Changes to a minibinder against a bacterial ribosomal subunit interface protein

The target was a bacterial ribosomal subunit interface protein, with the sequence: MQVQINTDKNIKGGVPLSNHVQALLETRLHRYRDRLTRIEAHLSDENGHKSGSGGDDKRCVMEARPRGLHPLAVTHVAGNLDQALTGACEKLERLLESTLSQLDDPRGKPLENFD

The starting minibinder had the sequence: DREEELEWLEDMLDVLKERAKDVPLDDKDELKELKEEMKNFKKQIKKFEKFLNSDDADDEEEFEKLYQKVNDAKLELTNFIYDKLEKEKKKKKQ

The two are predicted to dock like this:
């Protein structure tokens, strides 16, 4: 499982932030480590110049490729980086669980009733 | 390794094409901007592919430059699409 972390120039963190995000992904997604070929996390600051963003100004986009499938992507916007990361990771976990559970045993969860 | 990076970028282009279909088309200027960002990502992928197939493929400095450019284009397109999808979710809930 390849993990890559990207930040825009408005995000301060460098190597310590990248190490934190990598550790978070490896910990939270550990059970999928043999089912995923790649994960990318993209952190950005949506703040300041866009009135449509509301009060939350940090975005995390997570992209993951399950083995043999097209990539999945989730996004979460929050008031700080940690909340954006955690929210995106939770969405990704749910999406992976649903997607891979469907692949392993499709009889239990019809896709059309996906919540 | 390098072929896996190209495959990943092409897969992400396909994902973003599918997601772009869900972007609301209520503004022709925004639609034009989406098409330009999509075209730019495709262009940077082709430049990256051309480099990987060239005699200069061992140039690590040029690799890093082109890799950063294609990833920047991917991020710009990704952010554009998901920003619009998030804004439309808020607009429908008001």

Nothing was measured in the laboratory; all structures and effects on binding were predicted by a model.

The first round made three changes to the binder: E5→F, M12→A and L75→Y. In helix 1, E5 had formed a salt bridge with target R38 and M12 had rested on target E63 and P71, while L75 in helix 3 had lain against target H42. Owing to these changes, the complex was predicted to weaken greatly, and they were dropped. The variant could not be placed reliably on the target, so the cause remained unclear.

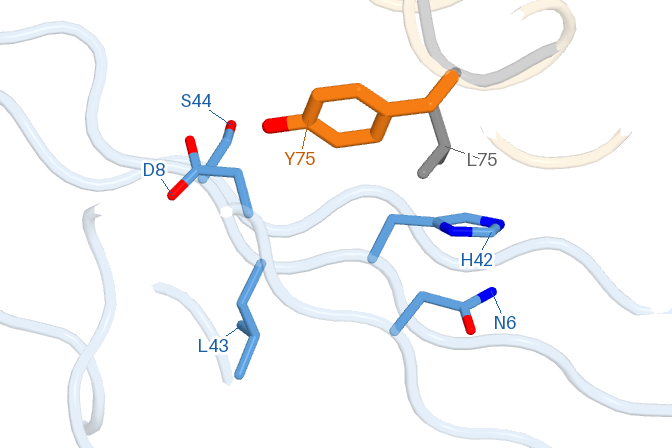
Binder L75→Y near target N6, H42 and S44, with the old side chain gray, the new one orange and target residues blue. These views use one predicted model apiece and draw its polar contacts as dashes; the text counts only contacts that most of the models share.

Round two tried N79→K in helix 3, where asparagine had only grazed target S44, E46, R59 and V61. The binder carrying it outperformed the starting design in predicted binding, and the change was kept. The lysine formed a hydrogen bond to target S44 and a salt bridge with E46, and lay along R59. Its length and positive charge probably turned a near miss into useful contact.

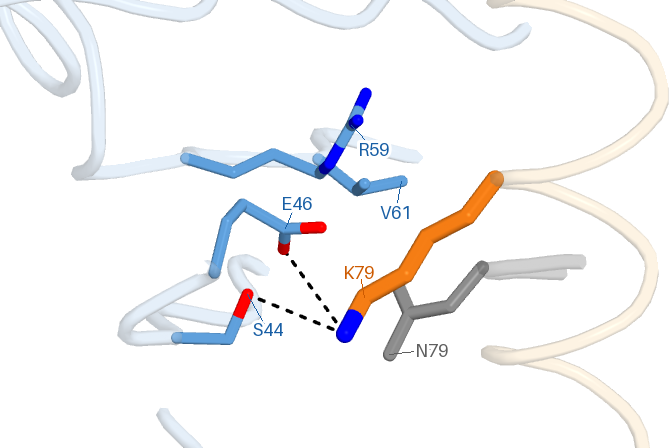
Binder N79→K with target S44, E46, R59 and V61.

Round three paired V15→I in helix 1 with D83→N in helix 3. V15 had touched target P71, and D83 had formed a salt bridge with target R59. In terms of predicted binding, the pair was a large step backward and was discarded. No dependable pose emerged. Losing the charge opposite target R59 may have mattered, but could not be separated from the added bulk of isoleucine.

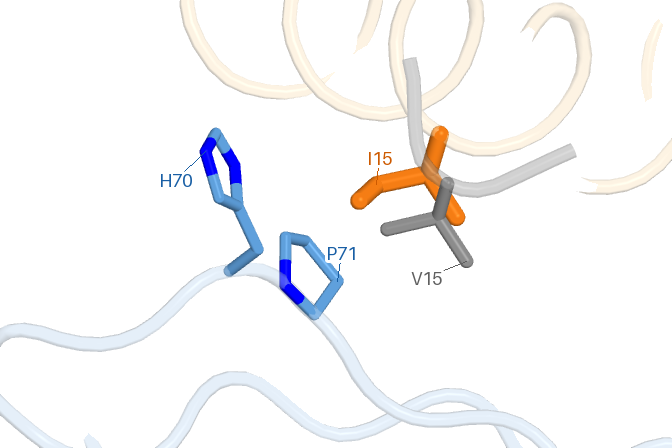
Binder V15→I beside target H70 and P71.

Round four introduced W8→Y and L75→V. W8 in helix 1 had covered target R38, E40, E63, R65 and P71 and hydrogen-bonded to E40; L75 had touched target H42 and V61. With these changes the modelled complex strengthened, and both were carried forward. Tyrosine covered much the same patch but hydrogen-bonded to target E63 instead. Valine kept leucine's partners, and binder T78 settled against target V61. The smaller side chains may have let the helices sit more snugly.

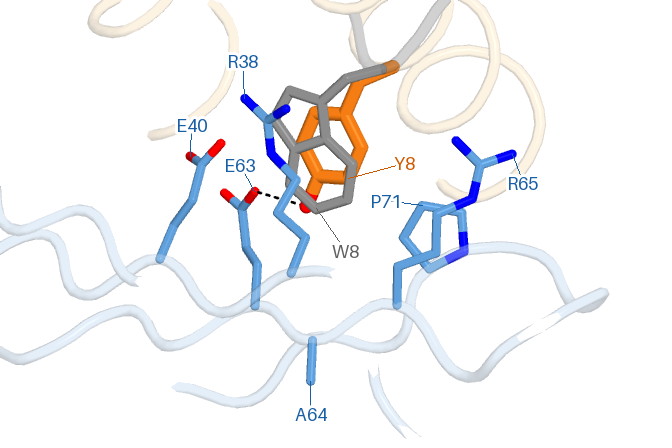
Binder W8→Y among target R38, E40, E63, R65 and P71.

Round five combined E37→D, at a helix 2 position without lasting target contact, and T78→I in helix 3, where threonine had touched target V61. This binder was predicted to outperform the best design so far and replaced it. I78 reached across target V61, E63 and A73, while D37 stayed unengaged and binder V15 lost contact with target P71. A larger nonpolar side chain on the target's strands was the likelier explanation, although it was not tested alone.

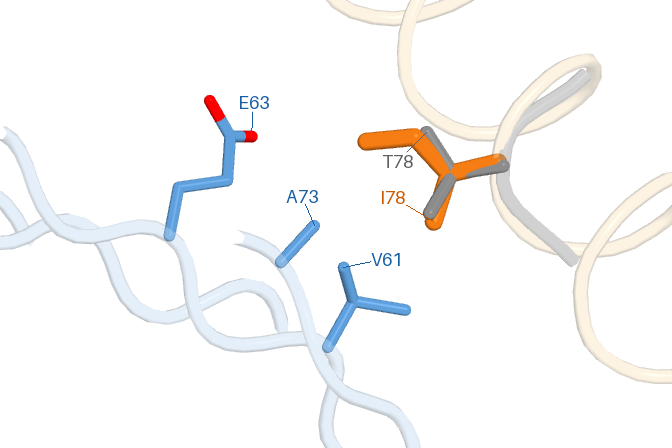
Binder T78→I with target V61, E63 and A73.

Round six made Y67→A and D83→E in helix 3. Y67 had hydrogen-bonded to target Q4 and R38, and D83 had paired with target R59. For predicted binding this was a step backward, and neither change was kept. E83 preserved the salt bridge and binder K79 regained a hydrogen bond to target S44, but A67 made no stable contact, suggesting that the missing tyrosine was the main cost.

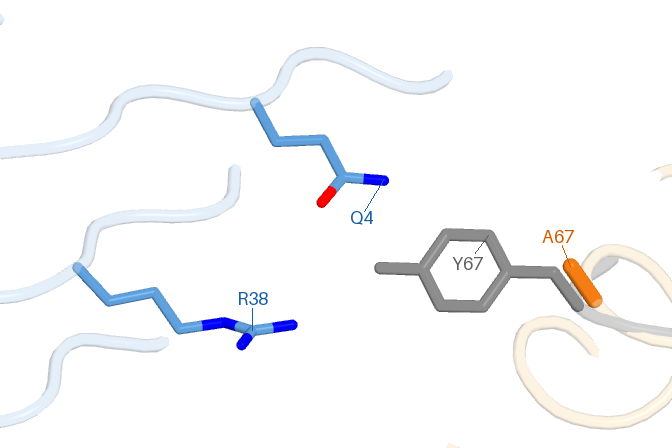
Binder Y67→A near target Q4 and R38.

Round seven tried Y8→W and V75→F. Y8 had lain against target R38, R65 and P71 while hydrogen-bonding to E63, and V75 had touched target H42. Owing to the pair, the computed complex weakened, so Y8 and V75 stayed. Tryptophan again hydrogen-bonded to target E40, and phenylalanine spread over target E40, H42 and V61. Both touched more of the target, so contact alone did not explain the loss; as in round four, the smaller pair seemed to fit better.

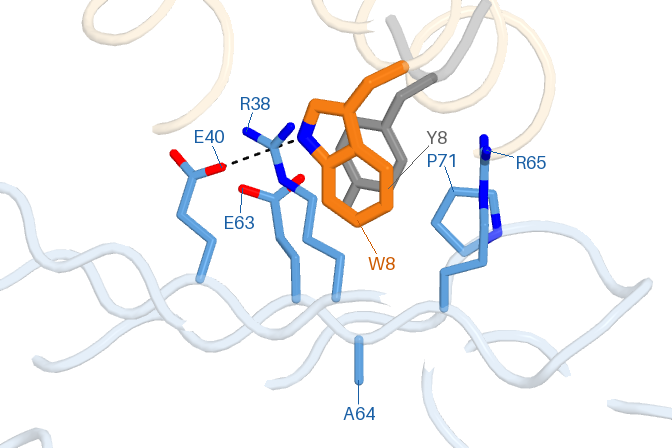
Binder Y8→W among target R38, E40, E63, R65 and P71.

Round eight tested Y8→E alone, replacing the same ring and its hydrogen bond to target E63. This binder fell far below the best design so far in predicted binding and was set aside. Glutamate formed a salt bridge with target R38, but lost P71 and E63 and sat close to the negative E40. The new ion pair probably could not offset the lost packing and the repulsion.

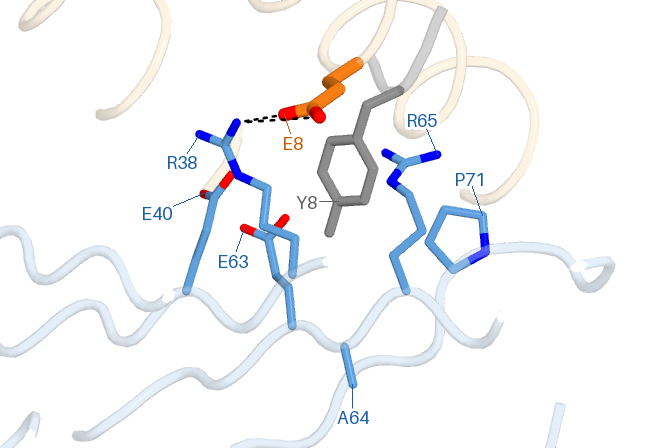
Binder Y8→E among target R38, E40, E63, R65 and P71.

Round nine brought L25→D in a loop and N71→T in helix 3. L25 had made no lasting target contact, and N71 had only brushed target Q4 and E40. In terms of predicted binding, the pair was an improvement and was retained. D25 remained uninvolved, T71 just skimmed target H42, and the intermittent hydrogen bond from binder K79 to target S44 reappeared. These small differences did not clearly explain the gain.

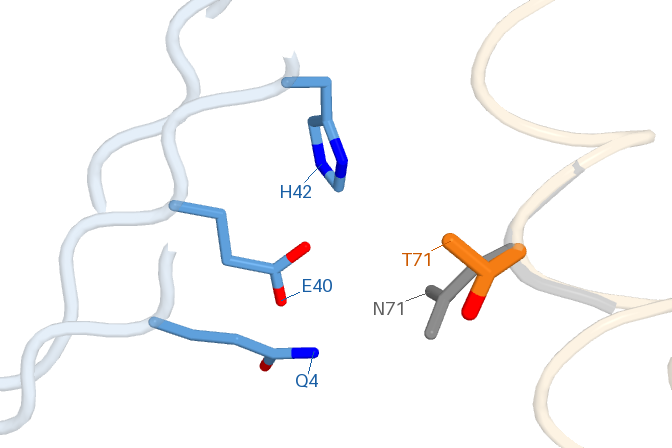
Binder N71→T near target Q4, E40 and H42.

Round ten made M12→W and Y67→K. M12 had rested on target E63 and P71, and Y67 had hydrogen-bonded to target Q4. With both changes the complex was predicted to hold about as before, and they were not adopted. Tryptophan hydrogen-bonded to target E63 and extended to L72 and A73, and helix 1 gained contacts with target R65, H70 and P71. K67 kept the bond to target Q4 but brought positive charge near R38, and binder I78 left target V61. The gains and losses may have cancelled.

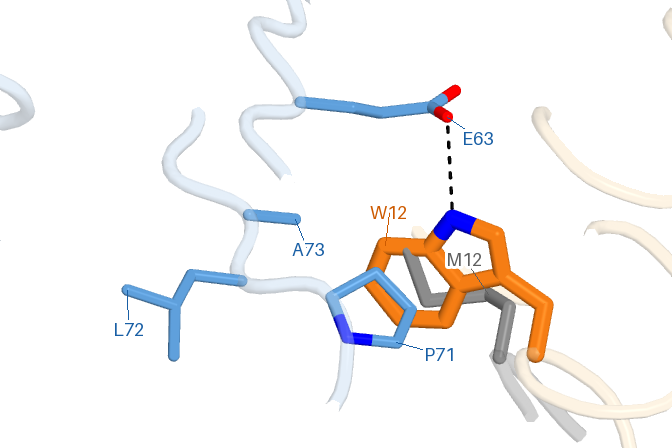
Binder M12→W with target E63, P71, L72 and A73.

Round eleven tried E10→K in helix 1 and K92→A in helix 3, where neither residue had consistently touched the target. This binder roughly matched the best design so far in predicted binding and was not carried forward. The new residues also stayed out of contact, which probably explained the lack of effect.

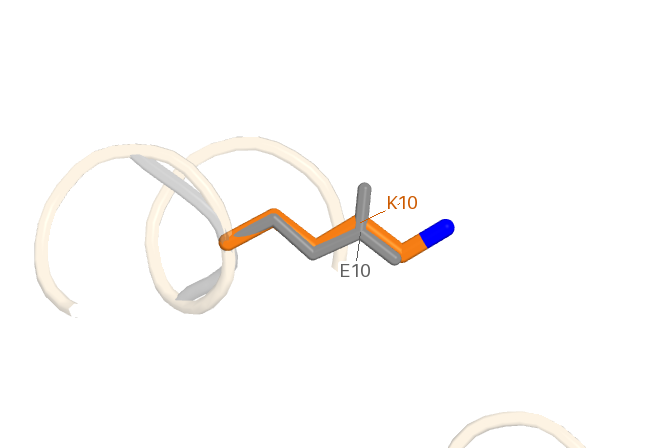
Binder E10→K, with no target residue near enough to draw.

Round twelve combined Y8→L and V15→T. Y8 had occupied its patch around target R38, E63, R65 and P71, and V15 had touched target H70. For predicted binding this was a large setback, and both changes were dropped. The binder shifted, placing L8 against target R94 and T15 against target T75. Binder D11 lost its salt bridge with target R65, and binder K79 left target S44 and V61. The tyrosine may have been anchoring the original pose.

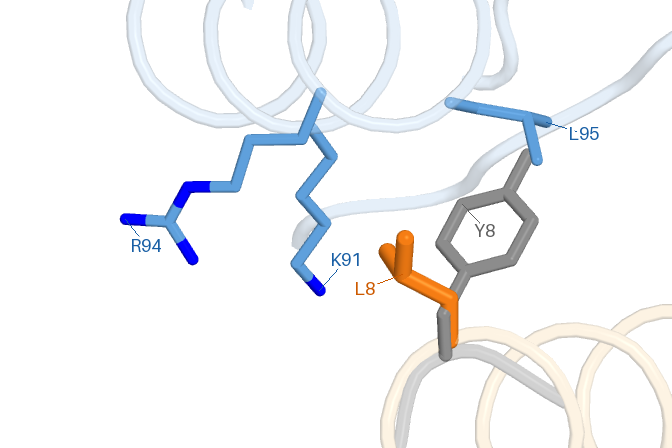
Binder Y8→L with target K91, R94 and L95.

Round thirteen made E5→D, Y8→L and K79→M. E5 had paired with target R38, Y8 had hydrogen-bonded to target E63 within its patch, and K79 had engaged target S44, E46, R59 and V61. Owing to these changes, the modelled complex weakened sharply, and none was kept. No trustworthy pose was found. The changes could not be disentangled, although Y8→L again accompanied a large loss.

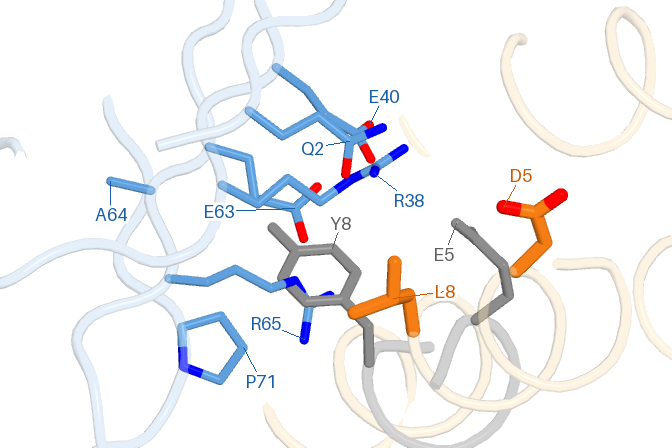
Binder Y8→L and E5→D with target Q2, R38, E40, E63, R65 and P71.

Round fourteen introduced V70→A, K91→R and K93→A in the binder's helix 3, all at positions without lasting target contact. The resulting binder outperformed the best design so far in predicted binding and took its place. None of the new residues engaged the target, though binder Y8 now also pressed against target E63. Any benefit was presumably indirect.

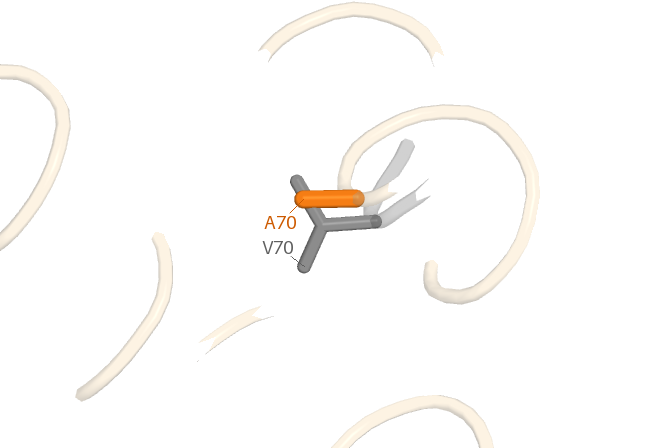
Binder V70→A, with no target residue near enough to draw.

Round fifteen paired Y8→E with Y82→W. Y8 had covered target R38, E63, R65 and P71, and Y82 in helix 3 had rested on target A73. In terms of predicted binding, this was a large step backward and was rejected. The variant had no reliable pose. Since Y8→E alone had already been very costly, it was the likely cause.

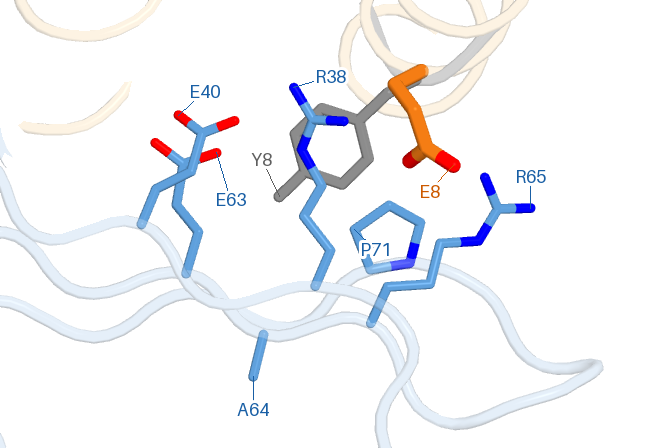
Binder Y8→E near target R38, E40, E63, R65 and P71.

Round sixteen tried K79→I with Y82→W. K79 had bonded to target S44 and E46 while lying against V61 and the similarly charged R59; Y82 had touched target A73. With this pair the predicted complex stayed about as strong, and neither change was adopted. I79 kept the packing on target R59 and V61 but lost the polar bonds. W82 hydrogen-bonded to the backbone of target A73 and reached T75. Binder E5 gained a hydrogen bond to target Q4, while Y8 stopped packing against target E63. The new contacts and relief from repulsion may have balanced the losses.

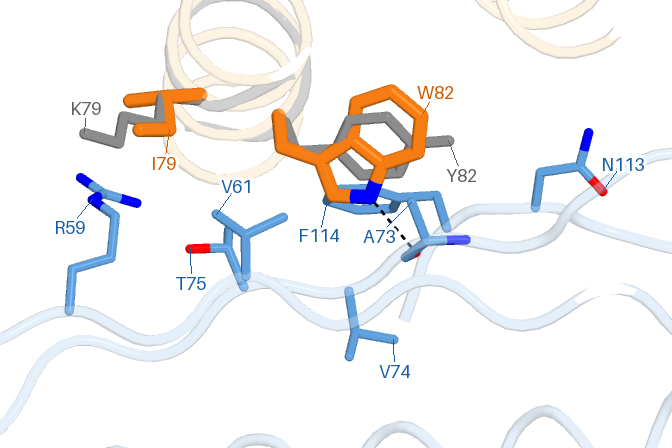
Binder K79→I and Y82→W with target R59, V61, A73 and T75.

The best design overall came from round fourteen and was predicted to bind far better than the start, with a confidently modelled interface. It carried W8→Y, L25→D, E37→D, V70→A, N71→T, L75→V, T78→I, N79→K, K91→R and K93→A.

Its sequence was: DREEELEYLEDMLDVLKERAKDVPDDDKDELKELKEDMKNFKKQIKKFEKFLNSDDADDEEEFEKLYQKATDAKVELIKFIYDKLEKEKKRKAQ

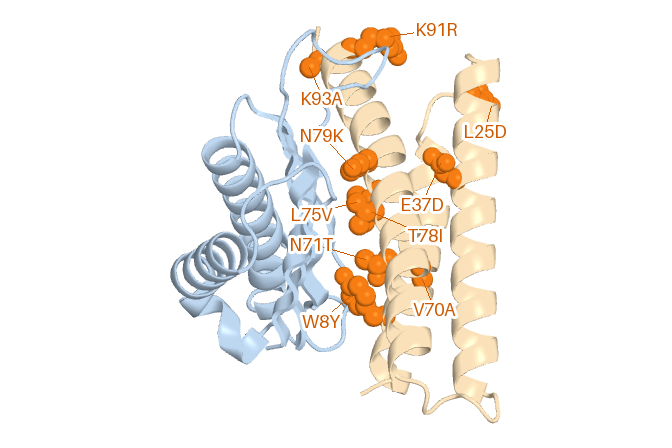
The whole final complex, with the target pale blue, the binder pale orange and side chains that differ from the start as orange spheres.

Overall, the predictions favored a binder that laid helices 1 and 3 across the target's strands and adjoining loops. Binder position 8 called for an aromatic ring over target R38, R65 and P71, ideally tyrosine hydrogen-bonded to E63, together with a compact valine at position 75 against target H42. Isoleucine at position 78 appeared to suit target V61 and A73. Lysine at position 79, reaching target S44 and E46, was preferred to asparagine, although isoleucine did about as well alongside binder W82.

The favored design also kept salt bridges from binder E5, D11 and D83 to target R38, R65 and R59, respectively, and from binder K74 to target E40 and E63. Binder Y67 hydrogen-bonded to target Q4 and R38, while binder M12, V15 and Y82 supplied packing. The predictions argued most clearly against glutamate at position 8. On the evidence of combined changes only, they also disfavored leucine there, aromatic bulk at position 75, alanine at position 67 and removal of the negative charge at position 5 or 83.